# Interface changes in a minibinder against a bacterial M48 family metallopeptidase

Target, a bacterial M48 family metallopeptidase (possibly a single domain): MKKYSSLMNLNTNITFTIKKLKSKWGSCDIAKKHILLNLELMKYPIRTIEYIILHELTHLLYPNHSKDFYNTISLYMPEWKKEKVILDNFFNI

Starting binder: MSEIEEIAEKLKKAFNKLVELYIENYEAAKKGNKKDEDESMKALYEALKELVKLMIEYAKALN

Modelled complex:
Amino acid sequence: MKKYSSLMNLNTNITFTIKKLKSKWGSCDIAKKHILLNLELMKYPIRTIEYIILHELTHLLYPNHSKDFYNTISLYMPEWKKEKVILDNFFNI
Amino acid sequence: MSEIEEIAEKLKKAFNKLVELYIENYEAAKKGNKKDEDESMKALYEALKELVKLMIEYAKALN
Repeated sequence: MKKYSSLMNLNTNITFTIKKLKSKWGSCDIAKKHILLNLELMKYPIRTIEYIILHELTHLLYPNHSKDFYNTISLYMPEWKKEKVILDNFFNI
Repeated sequence: MSEIEEIAEKLKKAFNKLVELYIENYEAAKKGNKKDEDESMKALYEALKELVKLMIEYAKALN
């Protein structure tokens, strides 16, 4: 079945969890229809939190970090790279 | 206690709405209709802001 057909039914089967994670900001498990978000995100500016949410939502369309993945994020947040830099610095301990 | 459960229920509804609008916005962008794209972008941003607001409330309720 086409990816779009599956995505059009997501509002009945998509779940998400917010919890503290040690090494990542979030994940998207397309097979389980589950998005995981790091509780530590709440310490960042709203725009930075929005970036991670968009990032994980975009995995519903593109499982890999392809050109299409980033082009789609750029559509919604042209300045997303600034937010990524902020987040990458968090785990440099 | 129902406070955390109330926030969690609002989170589920806000997340489902955001997913629906995200898919709709993607389809509108593929059609190339700038007016439809601009309108669905506004709705998408509003749903995203609502979800972030509720996530912050949820994090506060956990503390």

All structures and effects on binding are computed predictions, not measurements.

## Contacts with the target's strands and neighbouring helices

Step 1 applies F15→M and L44→E to the starting binder, which serves as the reference until a variant improves on it. F15, in binder helix 1, packs against target I14, F16 and I35, while L44, in helix 2, rests on target Y76. The pair makes predicted binding far weaker, and no reliable complex emerges. Losing an aromatic ring or putting a charge at a nonpolar contact could each be responsible.

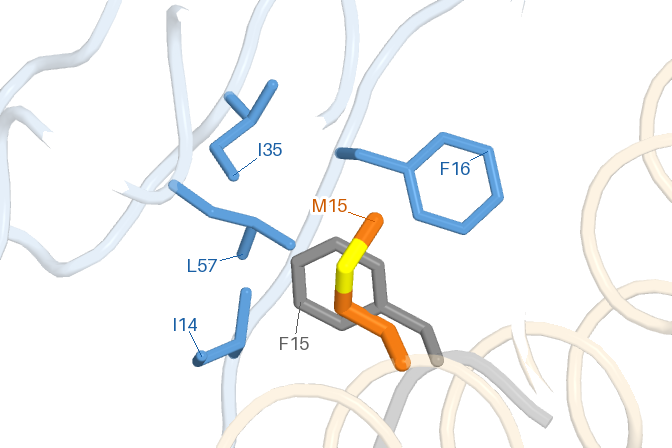
F15→M near target I14, F16, I35 and L57, with the old side chain gray, the new one orange and target residues blue. Throughout, dashed lines are the polar contacts of just the one model drawn; the text counts only contacts that most of the models share.

Step 2 combines I23→K in helix 1 with M55→K and Y58→E in helix 2. I23 touches target L7, Y58 touches target I18, and M55 sits among target I18, L37, M42 and I53. Carrying these changes, the design is probably a far weaker binder than the reference. It cannot be placed with confidence, plausibly because charged groups now face hydrocarbon.

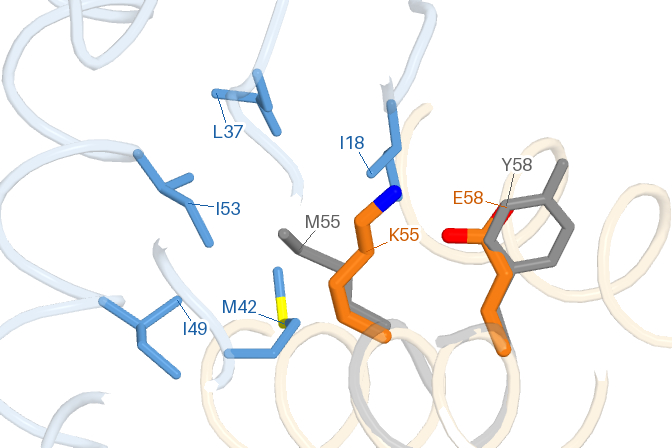
M55→K and Y58→E, laid onto the reference pose, with target I18, L37, M42 and I53.

Step 3 makes M55→R alone, at the same cluster of target I18, L37, M42 and I53. Binding is predicted to be greatly weakened relative to the reference. No dependable pose remains, which suggests that this site needs a nonpolar occupant: arginine is long and flexible like methionine, but its charge is costly to bury.

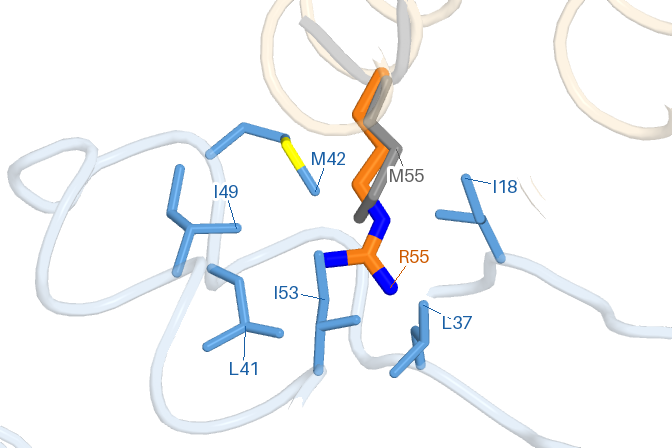
M55→R, laid onto the reference pose, among target I18, L37, M42 and I53.

## Along the binding face of both helices

Step 4 introduces Y26→M in helix 1, where the tyrosine hydrogen-bonds to target Y4 and Y62 and packs against target Y4 and L61. If the binder takes on this change, its engagement will likely be about the same. M26 keeps target L61 and reaches target T72 and Y76, so new packing may offset the lost hydrogen bonds. The reference retains Y26.

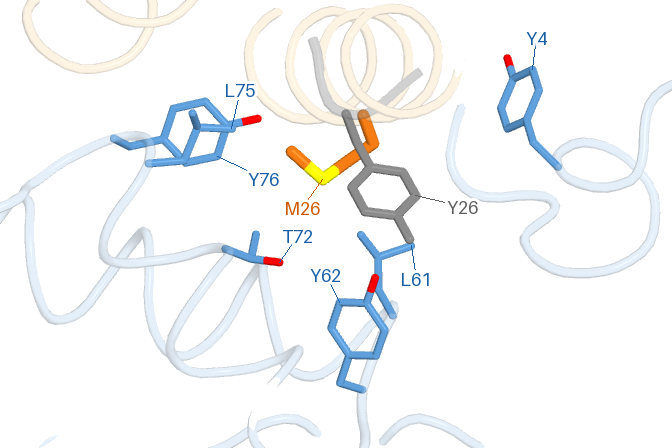
Y26→M with target Y4, L61, Y62, T72 and Y76.

Step 5 pairs I23→R with L51→E in helix 2, replacing side chains that contact target L7 and I53, respectively. One would expect this variant to bind far more weakly than the reference. Its placement is uncertain, and either new charge could be a poor match for these aliphatic partners.

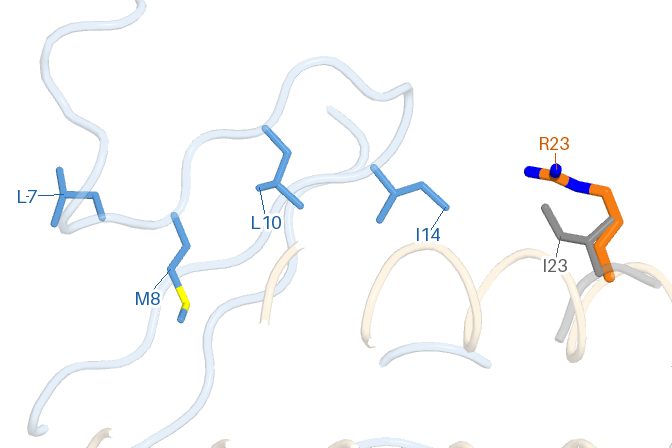
I23→R beside target L7, M8, L10 and I14.

Step 6 makes F15→L, Y58→F and L62→F. F15 lies against target I14, F16 and I35, while Y58 and L62, near the end of helix 2, meet target I18 and L39. Modelled binding after these changes is far weaker. L15 loses target I35, F58 keeps target I18, and F62 only grazes target L39. Binder N16 and V19 gain contacts, but binder Y45 and L48 lose packing on target Y76 and L54, respectively. Shape appears to matter even when every replacement is hydrophobic.

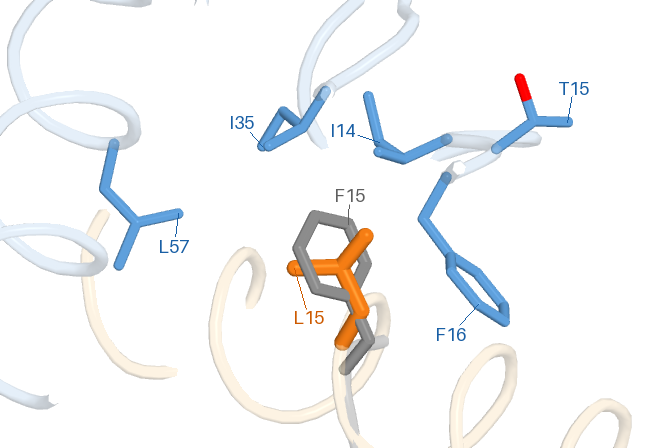
F15→L with target I14, F16, I35 and L57.

Step 7 alters helix 1 with L11→D, V19→L and N25→Y. L11 packs against target F16, V19 brushes target L10 and L57, and N25 both touches and hydrogen-bonds to target Y76. Together they make computed binding far weaker, leaving no trustworthy pose. Aspartate against an aromatic ring is one possible cause, and crowding by the larger residues is another.

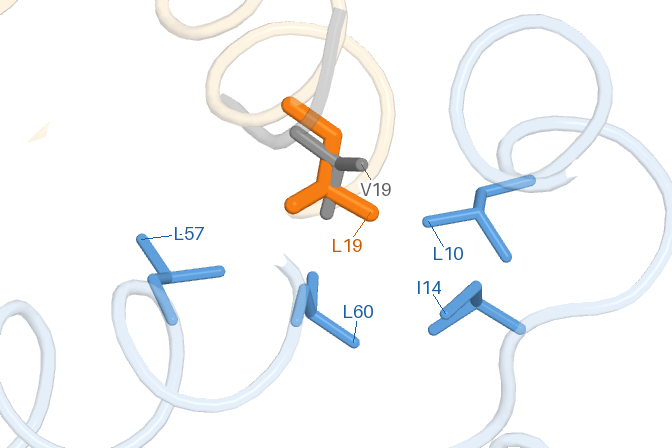
V19→L, laid onto the reference pose, near target L10, I14, L57 and L60.

Step 8 makes only L11→V, at the contact with target F16. With valine here, the design is probably a weaker binder than the reference. V11 still meets target F16, but its shorter, β-branched side chain may cover the ring less well and is less favorable in a helix.

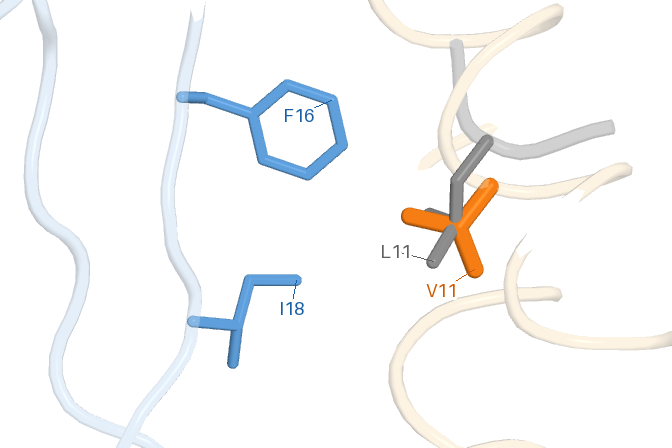
L11→V beside target F16 and I18.

Step 9 introduces Y22→K in helix 1. The tyrosine nestles among target L57, T58, L61 and Y76 and hydrogen-bonds to that threonine. The prediction is for greatly weakened binding relative to the reference, which is still the starting design. No convincing complex is found, presumably because lysine brings a charge into a largely nonpolar site without filling the ring's space.

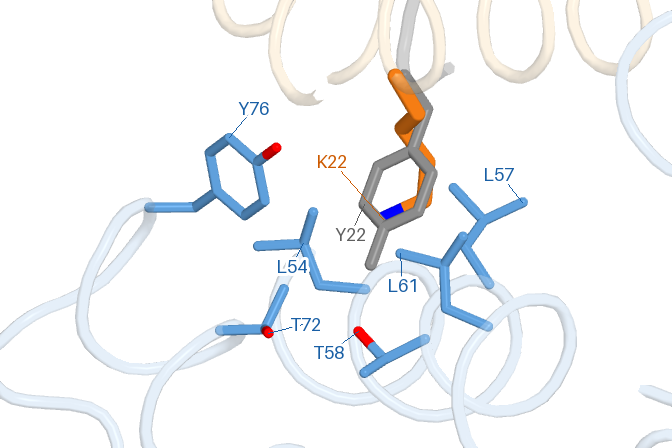
Y22→K, laid onto the reference pose, among target L57, T58, L61 and Y76.

## The target's N-terminal segment and the helix bearing E50

Step 10 makes E27→I, at a helix 1 position with no persistent target contact. If the binder adopts this change, its engagement will likely be enhanced. I27 packs against target Y4 and M8, and binder V19 picks up target N11. The isoleucine seems to extend the nonpolar face toward the target's N-terminus. This variant becomes the reference.

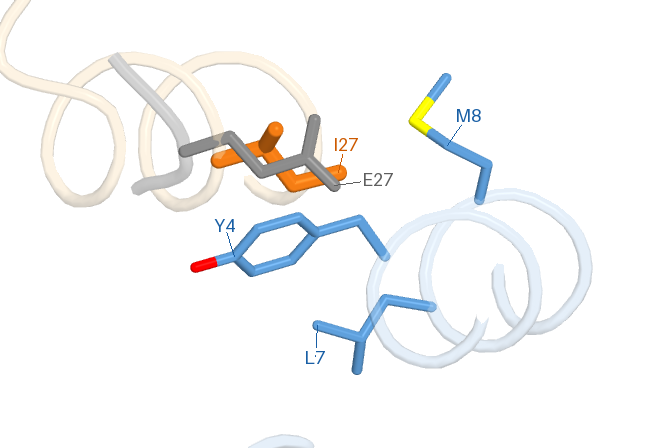
E27→I with target Y4, L7 and M8.

Step 11 combines K49→R and I56→F in helix 2. K49 scarcely reaches target E50, and I56 rests on target I49. One would expect the variant to bind more tightly than the reference. R49 forms a salt bridge with target E50 and touches target I46, while F56 spans target M42 and I49. Elsewhere, binder F15 and Y22 gain contacts, while binder N25 loses its hydrogen bond and binder A59 its packing. Arginine's reach, the broader ring or both may help, and both changes are carried forward.

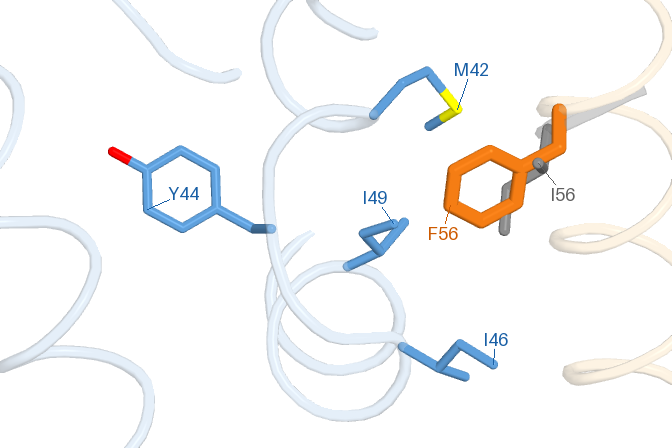
I56→F near target M42, Y44, I46 and I49.

Step 12 introduces I27→N and L44→N, where I27 contacts target Y4 and M8 and L44 contacts target Y76. Predicted binding after these changes is far weaker, with no well-defined pose. The starting binder tolerates a polar residue at 27, so suspicion falls on position 44, also made polar in step 1, although neither step isolates it.

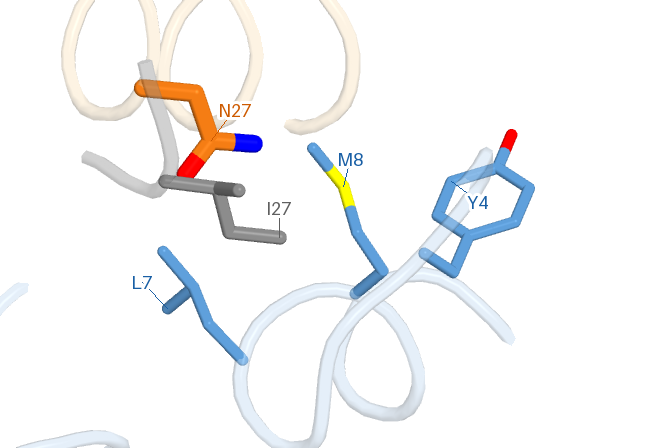
I27→N beside target Y4, L7 and M8.

## The surface around target L57, L61 and Y76

Step 13 makes Y22→F, I23→F and N25→A. Y22 packs among target L54, L57, T58, L61 and Y76 and hydrogen-bonds to target T58. I23 touches target L7 and L10, and N25 lies against target Y76. These changes make predicted binding stronger. F22 keeps the packing and a backbone hydrogen bond to target Y76, but no longer hydrogen-bonds to target T58. F23 covers target L10, I14, L60 and L61, A25 only skims target Y76, and binder M41 gains target L75. Broader packing at 23 is a plausible contributor, though it is not tested alone. All three changes enter the reference.

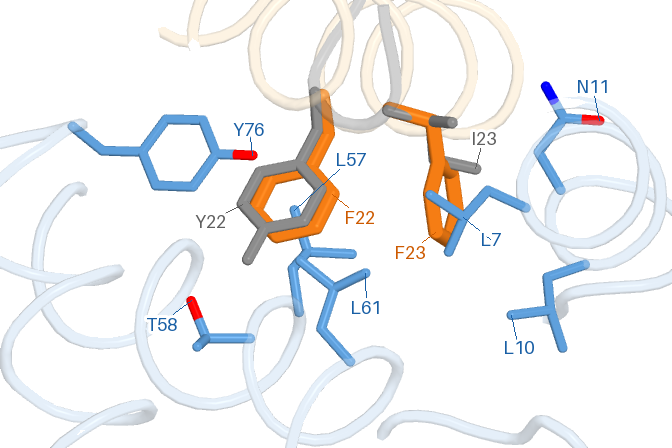
Y22→F and I23→F with target L7, L10, L57, T58, L61 and Y76.

Step 14 pairs F22→L with A29→M. F22 occupies the site lined by target L54, L57, T58, L61 and Y76, while A29, late in helix 1, touches target L75. Carrying both, the design probably binds far more weakly than the reference. Its bound position is unresolved. Leucine may underfill the aromatic site, or methionine may be too large where alanine fits.

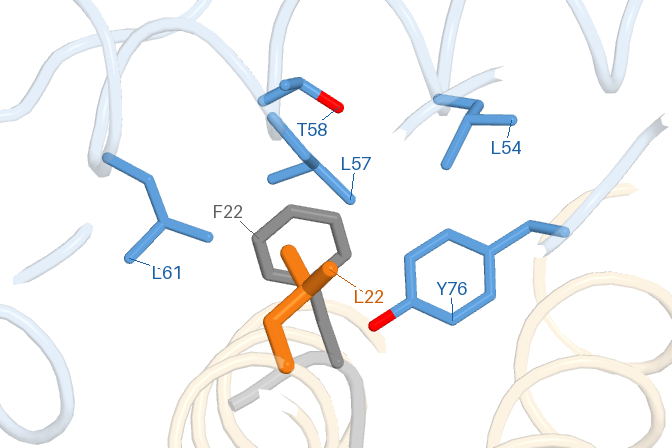
F22→L among target L54, L57, T58, L61 and Y76.

## The rim and the hydrophobic centre

Step 15 reverses a charge with K30→E, at a helix 1 residue lacking any stable target contact. Binding is predicted to weaken relative to the reference. E30 does form a salt bridge with target K3, so the contacts do not explain the result.

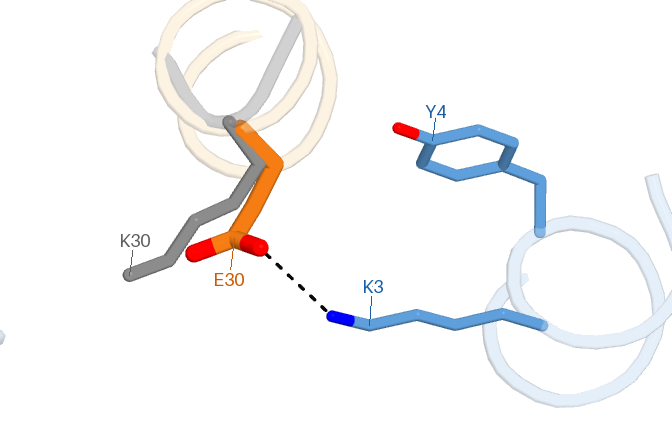
K30→E near target K3 and Y4.

Step 16 makes F22→S and M55→V. F22 sits between target L54, L57, T58, L61 and Y76, and M55 between target I18, L37, M42 and I53. If the binder takes on both, its engagement will likely be severely impaired. No reliable pose results, consistent with short side chains leaving one or both hydrophobic sites unfilled.

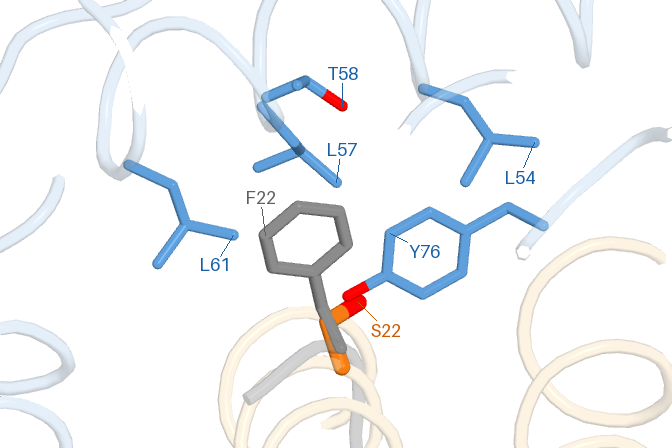
F22→S, laid onto the reference pose, with target L54, L57, T58, L61 and Y76.

Step 17 combines L18→P, K30→E and F56→V. L18, in helix 1, meets target L57, K30 has no steady partner, and F56 covers target M42 and I49. This variant would be expected to bind more weakly than the reference. P18 loses its contact, V56 hardly reaches either partner, and E30 pairs with target K3 and touches target Y4. Proline may also distort the helix, but K30→E is unfavorable alone, so the cost of the other changes is unclear.

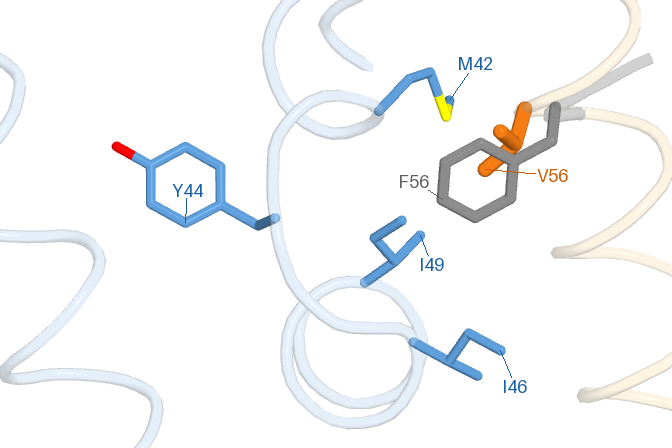
F56→V beside target M42, Y44, I46 and I49.

Step 18 adds a hydroxyl through F23→Y, on the ring that contacts target L10, I14, L60 and L61. Computed binding afterward is about the same. Y23 keeps target L60 and L61, trades target L10 and I14 for M8 and N11, and hydrogen-bonds to that asparagine's side chain and backbone. The polar gains may only balance the cost of burying the hydroxyl. F23 stays in the reference.

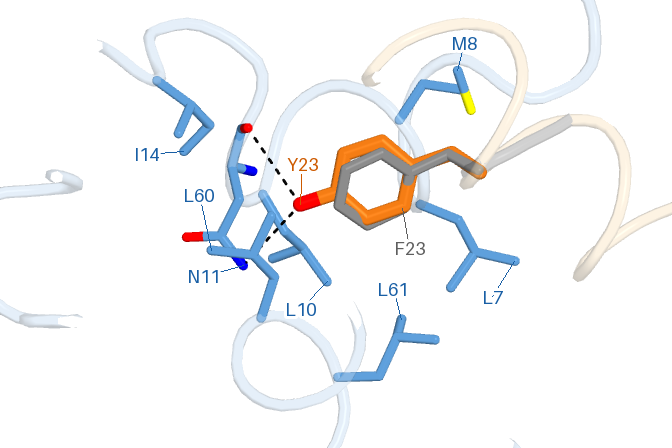
F23→Y with target M8, L10, N11, I14, L60 and L61.

Step 19 makes K12→Y, F15→W and I27→M in helix 1. K12 lightly touches target F16, and F15 packs against target I14, T15, F16, I35 and L57. I27 has no lasting contact in the current reference. These changes make little difference to predicted binding. Y12 settles on target F16, W15 exchanges packing on target I14 for a hydrogen bond to its backbone, and M27 remains unengaged. Position 15 apparently accepts a larger ring in this combination. None of the changes is kept.

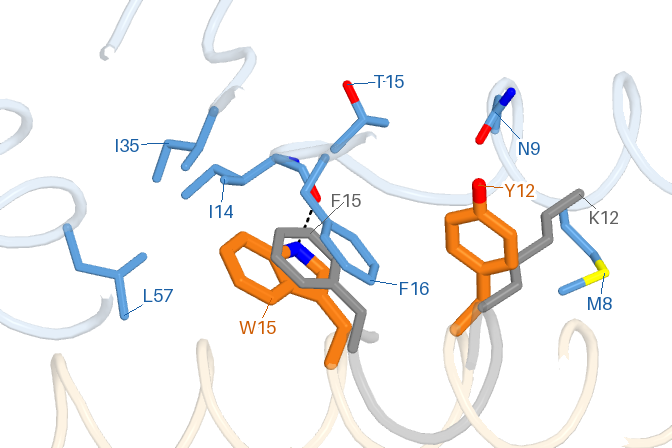
F15→W and K12→Y near target I14, T15, F16, I35 and L57.

## The interface as a whole

The best design comes from step 13. It carries Y22→F, I23→F, N25→A, E27→I, K49→R and I56→F, and is predicted to bind far more strongly than the starting binder, through a confidently modelled interface.

Final binder: MSEIEEIAEKLKKAFNKLVELFFEAYIAAKKGNKKDEDESMKALYEALRELVKLMFEYAKALN

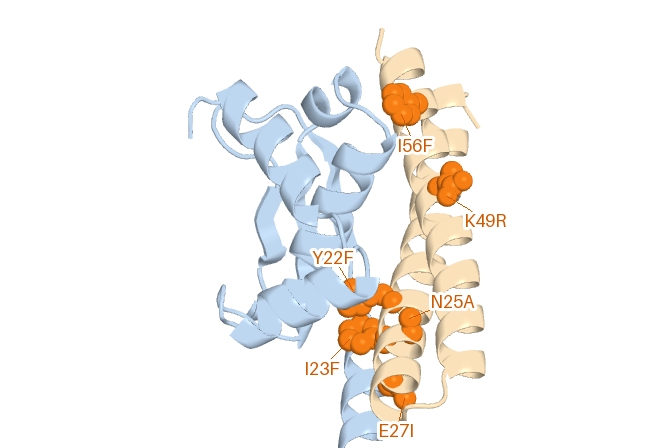
The final complex, with the target pale blue, the binder pale orange and side chains that differ from the start as orange spheres.

The predictions favor a continuous hydrophobic face across both binder helices. On helix 1, they favor aromatic rings at 15, against target I14, F16 and I35, and at 22, among target L54, L57, L61 and Y76, where a hydroxyl appears dispensable. Position 23 takes phenylalanine or tyrosine against target L60 and L61, position 26 takes tyrosine or methionine, and position 11 prefers leucine to valine. Isoleucine is preferred to glutamate at 27, although its direct contacts do not persist in the final model.

On helix 2, the predictions favor a long nonpolar residue such as methionine at 55, facing target I18, L37, M42 and I53. The best design also keeps leucines at 44, 48 and 51. Arginine at 49, opposite target E50, and phenylalanine at 56, over target M42 and I49, are favored as a pair.

The clearest things to avoid are positive charge at binder positions 22 and 55 and glutamate at 30, despite its modelled salt bridge. Combined changes also argue, less directly, against smaller side chains at 15, 22 and 55 and polar ones at 44 and 51.